# Fitting a minibinder to a CoA-binding protein

The target, a CoA-binding protein from Actinomycetota, had this sequence: MLKERAAVIAVVGATDHLEKYGAIIYRDLKGRGHRVLAVNPNTETVDDDPAYPSLRDLPEKPDIVDFVVPADIGLGVAKTAVASGLNNIWLQPGAESRELISFLEQSGLDYDYDSCIMVQARHARASR

The starting design was a 63-residue minibinder: SYFEELKEALKNDPELFKAFQAEFMRRFLAGDENLEELFGLSEEELEEMYSFVMRQGFEYDNQ

Modelled complex:
């Protein structure tokens, strides 16, 4: 009975374009009871929730940052995540690239690109 | 294998892919307990199919 086990999840690429993955994933996580934070610089709301233009603008620190954007956009967001002291980066399949993964590895962040949160029960990789 | 044949069919038929994408994503994210039986895929293959569907959909969305 640990209600505080609901993760705070920032969804980068959350949108109201219902056919897109950012809409599907955002709504699914929200429906499971997670605190979801929409990151999208191109809209003011997602699913009637506030949308924030950047990870810097979030009203609280997320436990997980879920990337649902193309990798060239994701690289800039990942740099912001490092600068903001965030960790636990999840790249949805197709959101990764060689350059982005190299950046995350060099930064020492915990990351995974099997990004279905409900499937990933694995522990965060310990730093070296 | 059935899994590889399914992926090949989805690559070659955009309308089939869109229909499969919608049904698969809905059920996979819902965590239905019968997913392996419903899709004829192992748990490992279901996770790999999620990756395939996501990657394929990004390519269409970036047109």
């Amino acid at each position: 009975m640990l209600k505080e086990r609901a993760a705070v999840i920032a969804v980068v690429g959350a949108t109201d374009h219902l056919e897109k993955y950012g809409a599907i994933i955002y709504r699914d996580l929200k429906g499971r009871g997670h605190r979801v934070l929409a990151v999208n610089p191109n809209t003011e709301t997602v699913d009637d929730d506030p949308a924030y233009p950047s990870l810097r603008d979030l009203p609280e620190k997320p436990d997980i940052v879920d990337f649902v954007v193309p990798a060239d956009i994701g690289l800039g967001v990942a740099k912001t995540a490092v600068a903001s002291g965030l960790n636990n980066i999840w790249l949805q399949p197709g959101a990764e690239s060689r350059e982005l993964i190299s950046f995350l590895e060099q930064s020492g962040l915990d990351y995974d690109y099997d990004s279905c949160i409900m499937v990933q029960a694995r522990h965060a990789r310990a730093s070296r | 294998s059935y899994f590889e044949e399914l992926k090949e069919a989805l690559k070659n038929d955009p309308e089939l892919f869109k229909a499969f994408q919608a049904e698969f994503m809905r059920r996979f994210l819902a965590g239905d307990e019968n997913l392996e039986e419903l899709f004829g895929l192992s748990e490992e293959e279901l996770e790999e199919m999620y990756s395939f569907v996501m990657r394929q959909g990004f390519e269409y969305d970036n047109q």

Let's look at the site. On the target, a loop running from L18 to K20 led into a helix carrying Y21, I24, I25, D28 and R32. The site also took in the loops at V68 to P70 and Q92 to E96, and a helical stretch with S115, M118, V119, R122 and R125.

Every structure and outcome you will meet was predicted by computer, and none was tested in the laboratory. Each round made replacements in the binder and was compared with the baseline, the best design up to that point.

## Around the target's Y21

Round 1 made the replacement Q21G in the binder's helix 2. The starting design could not be placed reliably on the target, so the glutamine had no known partners. The change was predicted to strengthen binding, and it became the baseline. The binder now had a defined position, with its G21 just grazing the target's Y21. Removing the side chain may have made room for that ring.

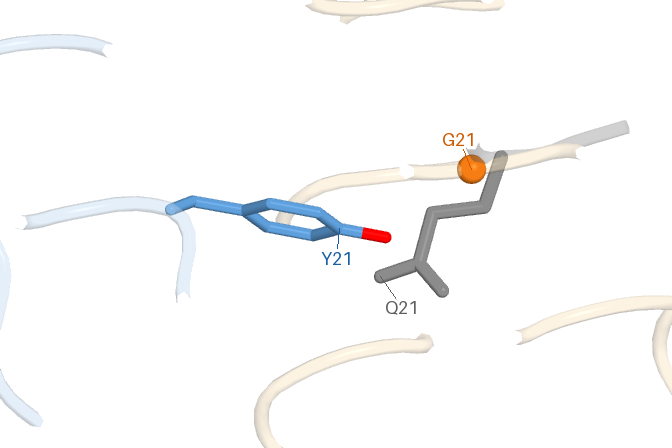
Q21G beside target Y21, with the old side chain in gray, the new one in orange and the target in blue. In every panel, a dashed line is a polar contact in that particular model; the discussion ignores those that don't recur across predictions.

Round 2 combined F17I in helix 2 with Y50T in helix 4. Binder F17 had rested against target Y21, while Y50 hydrogen-bonded to Q92 and lay against P93 and M118. The pair was predicted to be harmless but no better, so the baseline stayed. I17 had no lasting partner, T50 met V119, and the binder shifted. Its M25 and L29 lost nonpolar contacts, but its R26 hydrogen-bonded to the target's L18 backbone, M54 reached C116 and Y60 reached V69. Those gains perhaps offset the losses.

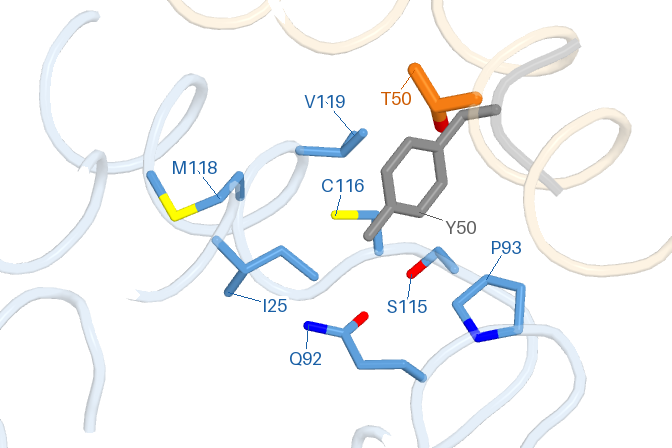
Y50T with target I25, Q92, P93, S115, C116, M118 and V119.

In round 3 came G57Q, where a helix 4 glycine had only brushed target Y21. This was expected to reduce affinity and was not kept. The glutamine did lie against Y21, and binder F58 gained P93 and A95. However, binder F17 lost Y21, and M25 and L29 both lost I25, suggesting that the larger residue came at the expense of helix 2's fit.

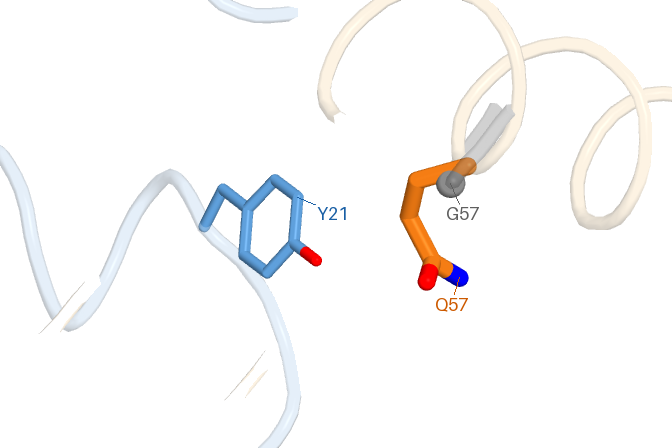
G57Q beside target Y21.

## The helices carrying R122 and I24

Round 4 brought F17M, F28Q, L35Q and E43G together. Binder F17 had touched target Y21, and F28 had touched V119 and R122. L35, in helix 3, also leaned on R122, and E43, in helix 4, formed a salt bridge with it. Binding was predicted to weaken sharply, and the set was dropped. The binder no longer had a reliable position. Stripping both nonpolar cover and an opposite charge from R122 is a plausible cause, though no single replacement can be blamed.

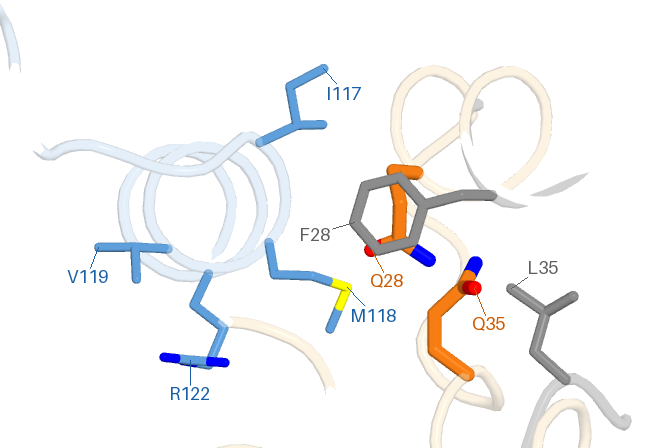
F28Q and L35Q with target I117, M118, V119 and R122.

Round 5 tried L29I in helix 2. The leucine had nestled among target I24, I25, D28 and M118, with its backbone hydrogen-bonded to R32. Affinity was expected to stay about level, and the leucine remained. Isoleucine, which branches closer to the backbone, kept I24, D28 and R32 but missed I25 and M118. Binder F17 and M25 also lost contacts, while D61 gained a salt bridge to target K20 that may have compensated.

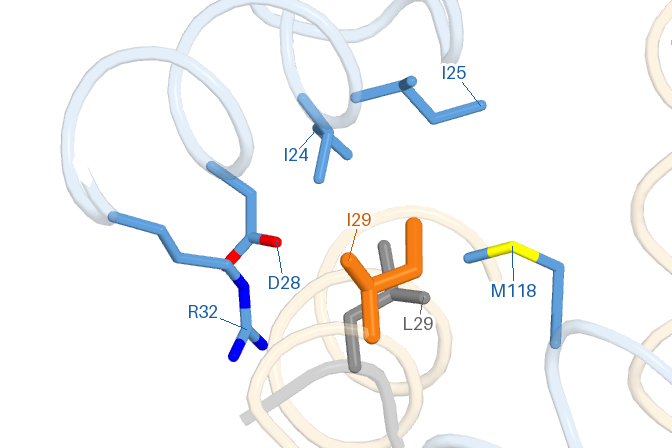
L29I with target I24, I25, D28, R32 and M118.

Next door, round 6 made A30Y, at an alanine that had skimmed target D28 and R125. This variant was predicted to bind worse and was set aside. Yet the tyrosine lay against I24 and D28 and hydrogen-bonded to the I24 backbone, and binder F58 gained A95. The contacts do not explain the result.

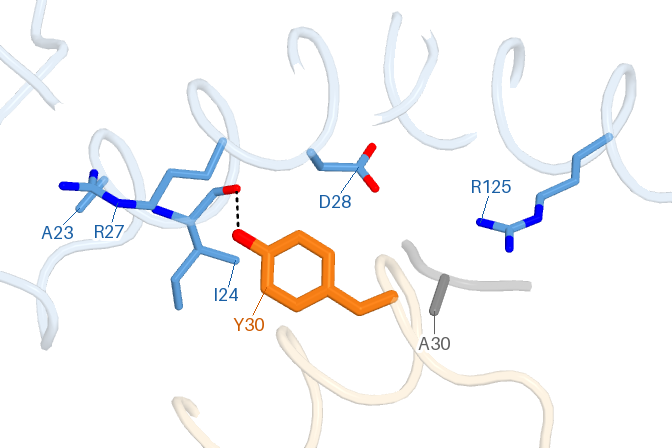
A30Y with target A23, I24, R27, D28 and R125.

## The loops at E19, P70 and P93

Round 7 paired K18N in helix 2 with R55M in helix 4. Binder K18 had touched target E19, while R55 stretched along P93 and G94 and made a salt bridge with E96. The pair was expected to hurt badly and was discarded. No dependable binding position survived. Each replacement removed a positive charge beside a target glutamate, which may be the reason, but their effects were not separated.

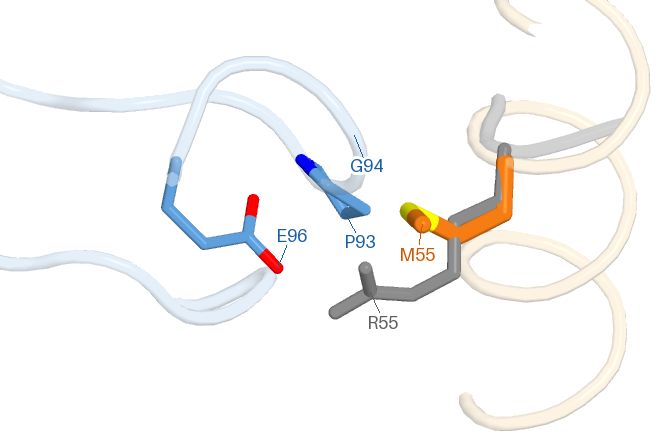
R55M, laid onto the earlier design's pose, with target P93, G94 and E96.

Round 8 joined A22V in helix 2 with F58I in helix 4. The alanine had been in faint contact with target Y21 and I24, and the phenylalanine had covered V68, V69, P70 and G94. Together they were expected to enhance affinity, and both entered the baseline. V22 reached E19, while I58 exchanged V69 for A95. Binder D61 and N62 came against K20 and P70, respectively, although M25 lost I25. Helix 4 may have settled closer to the loops, but either replacement could have supplied the gain.

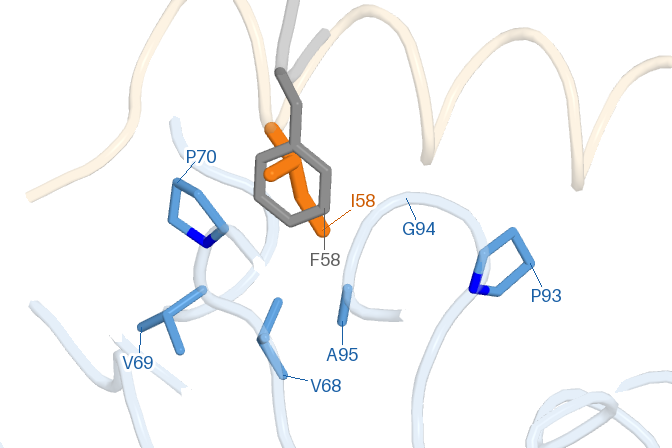
F58I with target V68, V69, P70, P93, G94 and A95.

## Between the target's Y21 and R122

Round 9 added a hydroxyl with F28Y. This helix 2 ring had touched target V119 and R122, and its backbone hydrogen-bonded to R122. The change was predicted to leave binding much as it was, so it was not adopted. Tyrosine preserved the interactions with R122 and lost V119, with no new hydrogen bond to show for its hydroxyl.

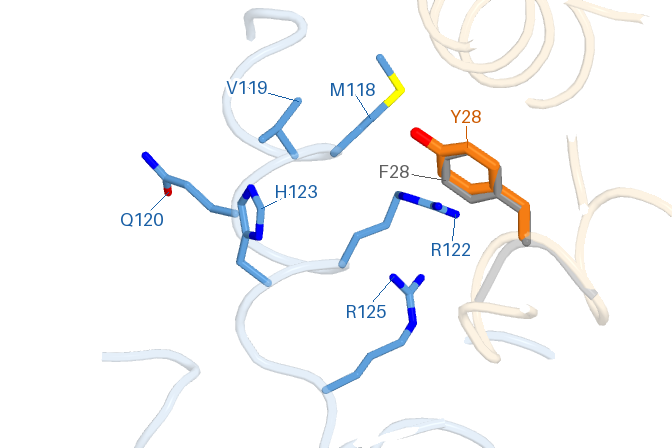
F28Y with target M118, V119, Q120, R122, H123 and R125.

Round 10 tested V53F, at a helix 4 valine that sat against target Y21. It was predicted to be harmful, and the valine stayed. Phenylalanine still met Y21, but binder L29 lost I25. A rigid ring may have been too bulky to fit without disturbing its surroundings.

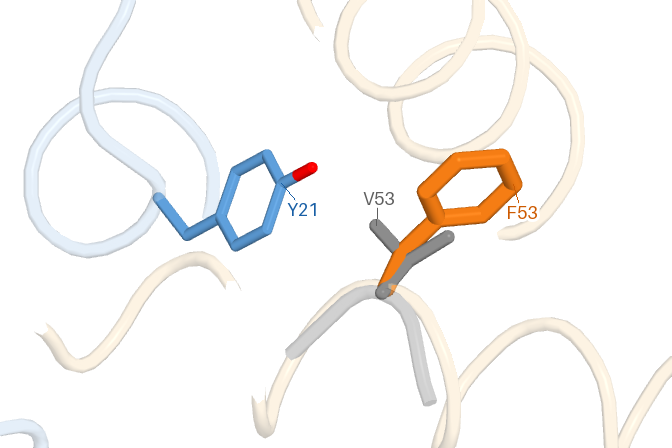
V53F beside target Y21.

Round 11 revisited F28Y and G57Q, now together. Binder F28 still lay against target V119 and R122, and G57 hardly reached Y21. The combination was predicted to strengthen binding and became the baseline. Y28 retained the old contacts, Q57 leaned on Y21, and binder D61's contact with K20 became a salt bridge, while M54 lost I25.

Remember that neither replacement had been predicted to help alone. G57Q, however, had been tried before V22 and I58 arrived, so either those residues or Y28 may have changed how it fitted.

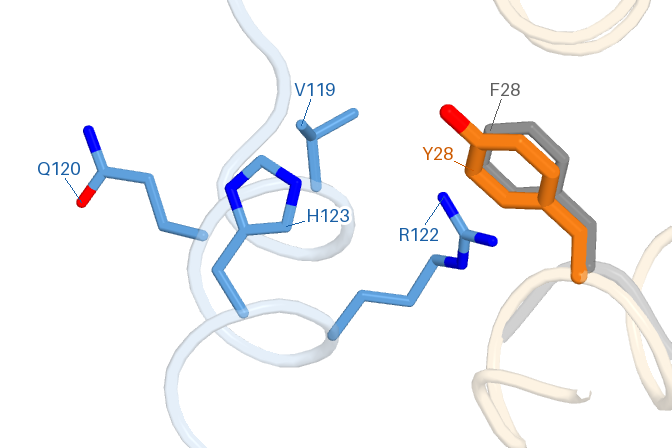
F28Y with target V119, Q120, R122 and H123.

Round 12 enlarged two helix 4 residues with S51Q and M54F. The serine had touched target P93, and the methionine Y21, Q92 and P93. The design was predicted to bind far worse and went no further. Both positions kept their partners, and F54 even added I25 and V68. Elsewhere, binder L29 gained a backbone hydrogen bond to R122 but lost D28, and I58 lost A95. Crowding is one possible explanation, though the contacts hardly account for so large a drop.

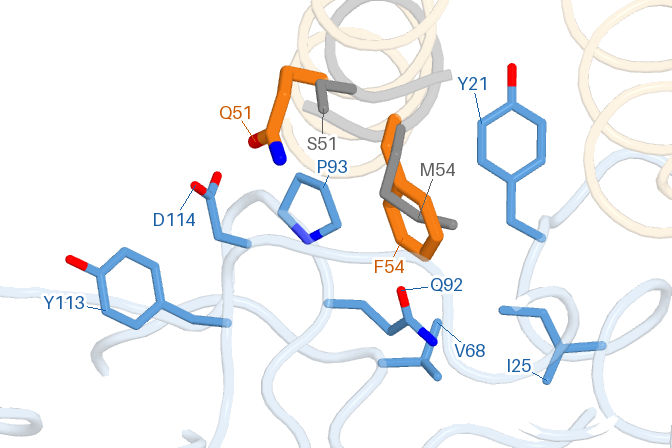
M54F and S51Q with target Y21, I25, V68, Q92, P93, Y113 and D114.

Round 13 returned to the valine against target Y21, this time with V53L. It was expected to help, and it was carried forward. Leucine kept the same partner, but a turn along the helix, binder Q57 now hydrogen-bonded to the backbones of E19 and Y21 and lay against K20. Longer than valine and more flexible than phenylalanine, leucine may have allowed a better fit here. It also sits more comfortably in a helix than valine does.

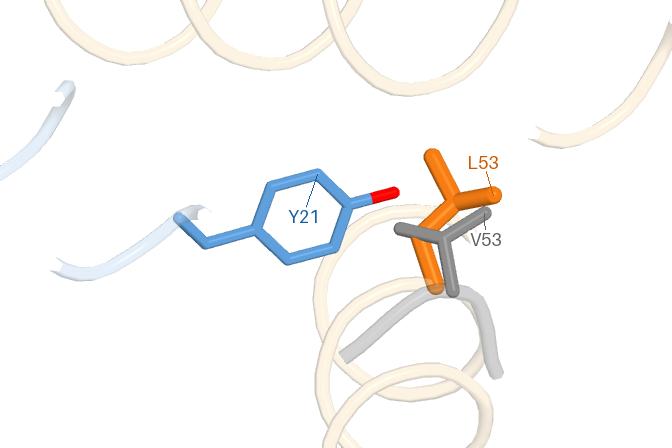
V53L beside target Y21.

## The interface rim and neighbouring loops

Round 14 shortened an acidic side chain with E33D, in a binder loop that had no persistent contact with the target. No real change in affinity was expected, and the baseline stood. Aspartate found no partner either, as seems reasonable for a conservative swap away from the interface.

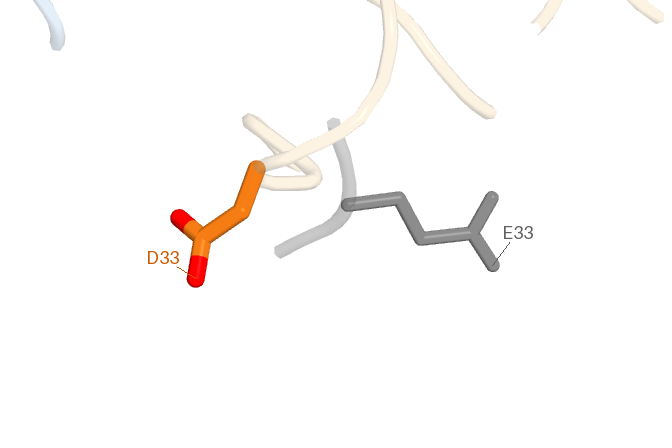
E33D, with no target residue close enough to be drawn.

Round 15 introduced V22D, where the binder's valine had been tucked against target E19 and I24. This was expected to reduce affinity greatly and was rejected. Aspartate made only glancing contact with either, while binder K18 lost E19 and R26 lost I24. A negative charge probably suited neither the nearby glutamate nor the nonpolar isoleucine, a problem that alanine and valine did not have.

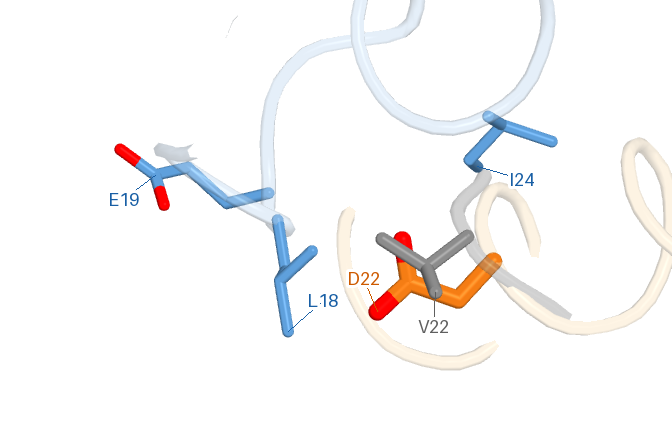
V22D with target L18, E19 and I24.

Round 16 combined S51A with Q57G. Binder S51 had touched target P93, and Q57 had rested on K20 and Y21 while hydrogen-bonding to the E19 and Y21 backbones. The pair was predicted to weaken binding, so neither was retained. Alanine still met P93, whereas glycine scarcely reached Y21. The lost hydrogen bonds are the likelier cause, although the replacements were not tested separately on this baseline.

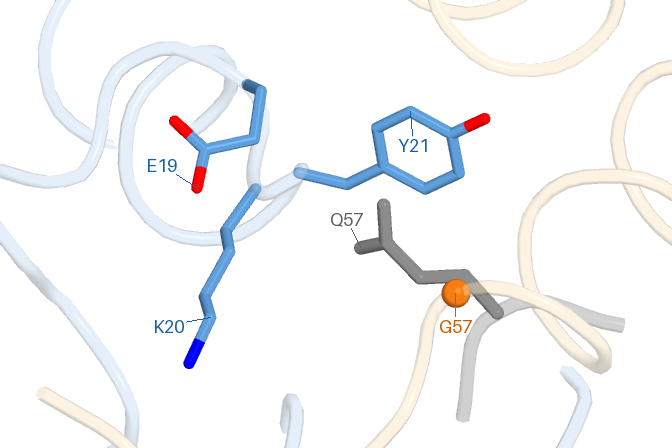
Q57G with target E19, K20 and Y21.

Round 17 made K18R, at the binder lysine lying against target E19. The swap was predicted to be neutral, and lysine was kept. Arginine made lighter contact with E19 but preserved the positive charge, which may have mattered more than the exact fit.

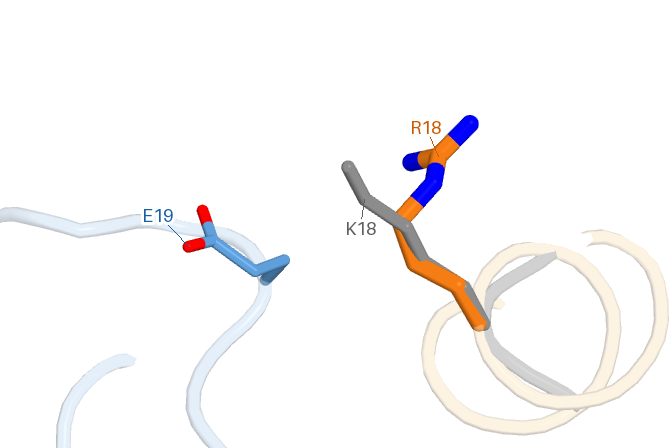
K18R beside target E19.

Round 18 grouped P14R in helix 2 with S51A, E59A and D61M in helix 4. Binder P14 and E59 had no stable target partners, S51 touched P93, and D61 formed the salt bridge with K20. The group was predicted to be helpful and became the baseline. R14 and A59 remained unengaged, A51 kept P93, and M61 traded the salt bridge for contact with P70. That nonpolar contact could have contributed, as could the helix-friendly alanines, but the credit cannot be divided.

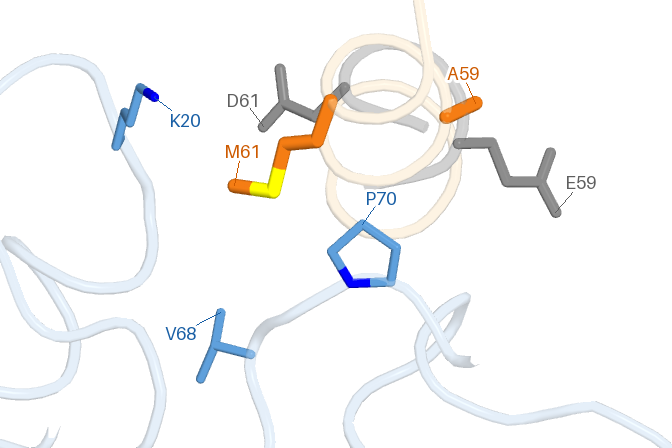
D61M and E59A with target K20, V68 and P70.

## What this target wants

That design was the best overall. It had a confidently modelled interface and was predicted to bind far better than the start, carrying P14R, Q21G, A22V, F28Y, S51A, V53L, G57Q, F58I, E59A and D61M.

Its sequence was: SYFEELKEALKNDRELFKAFGVEFMRRYLAGDENLEELFGLSEEELEEMYAFLMRQQIAYMNQ

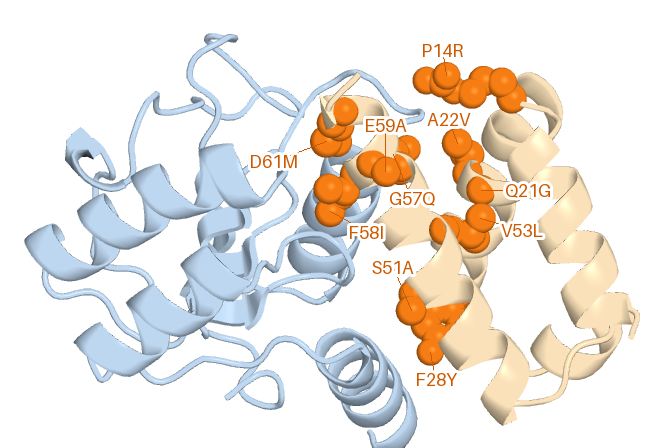
The whole final complex, with the target in pale blue, the binder in pale orange and side chains that differ from the start as orange spheres.

So what would you take to another design? In binder helix 2, the predictions favored glycine at 21 and a small nonpolar residue at 22, with M25 and L29 covering the target's Y21 to D28 stretch. Around target R122, they favored keeping an aromatic ring at binder position 28 and an acid at 43, though the evidence came from grouped replacements.

In helix 4, the favored arrangement surrounded target Y21 with L53, M54 and Q57, the glutamine supplying hydrogen bonds to the target's backbone once its neighbours suited it. Binder Y50 and a small residue at 51 met P93, although Y50 could be replaced alongside F17 at little predicted cost. Binder R55 paired with E96, and nonpolar I58 and M61 joined N62 against P70.

The predictions argued against an acid at binder position 22, aromatic rings at 30 or 53, enlarging 51 and 54 together, and removing the positive charges at 18 and 55 together. Above all, they favored side chains that fitted while leaving their neighbours' contacts intact.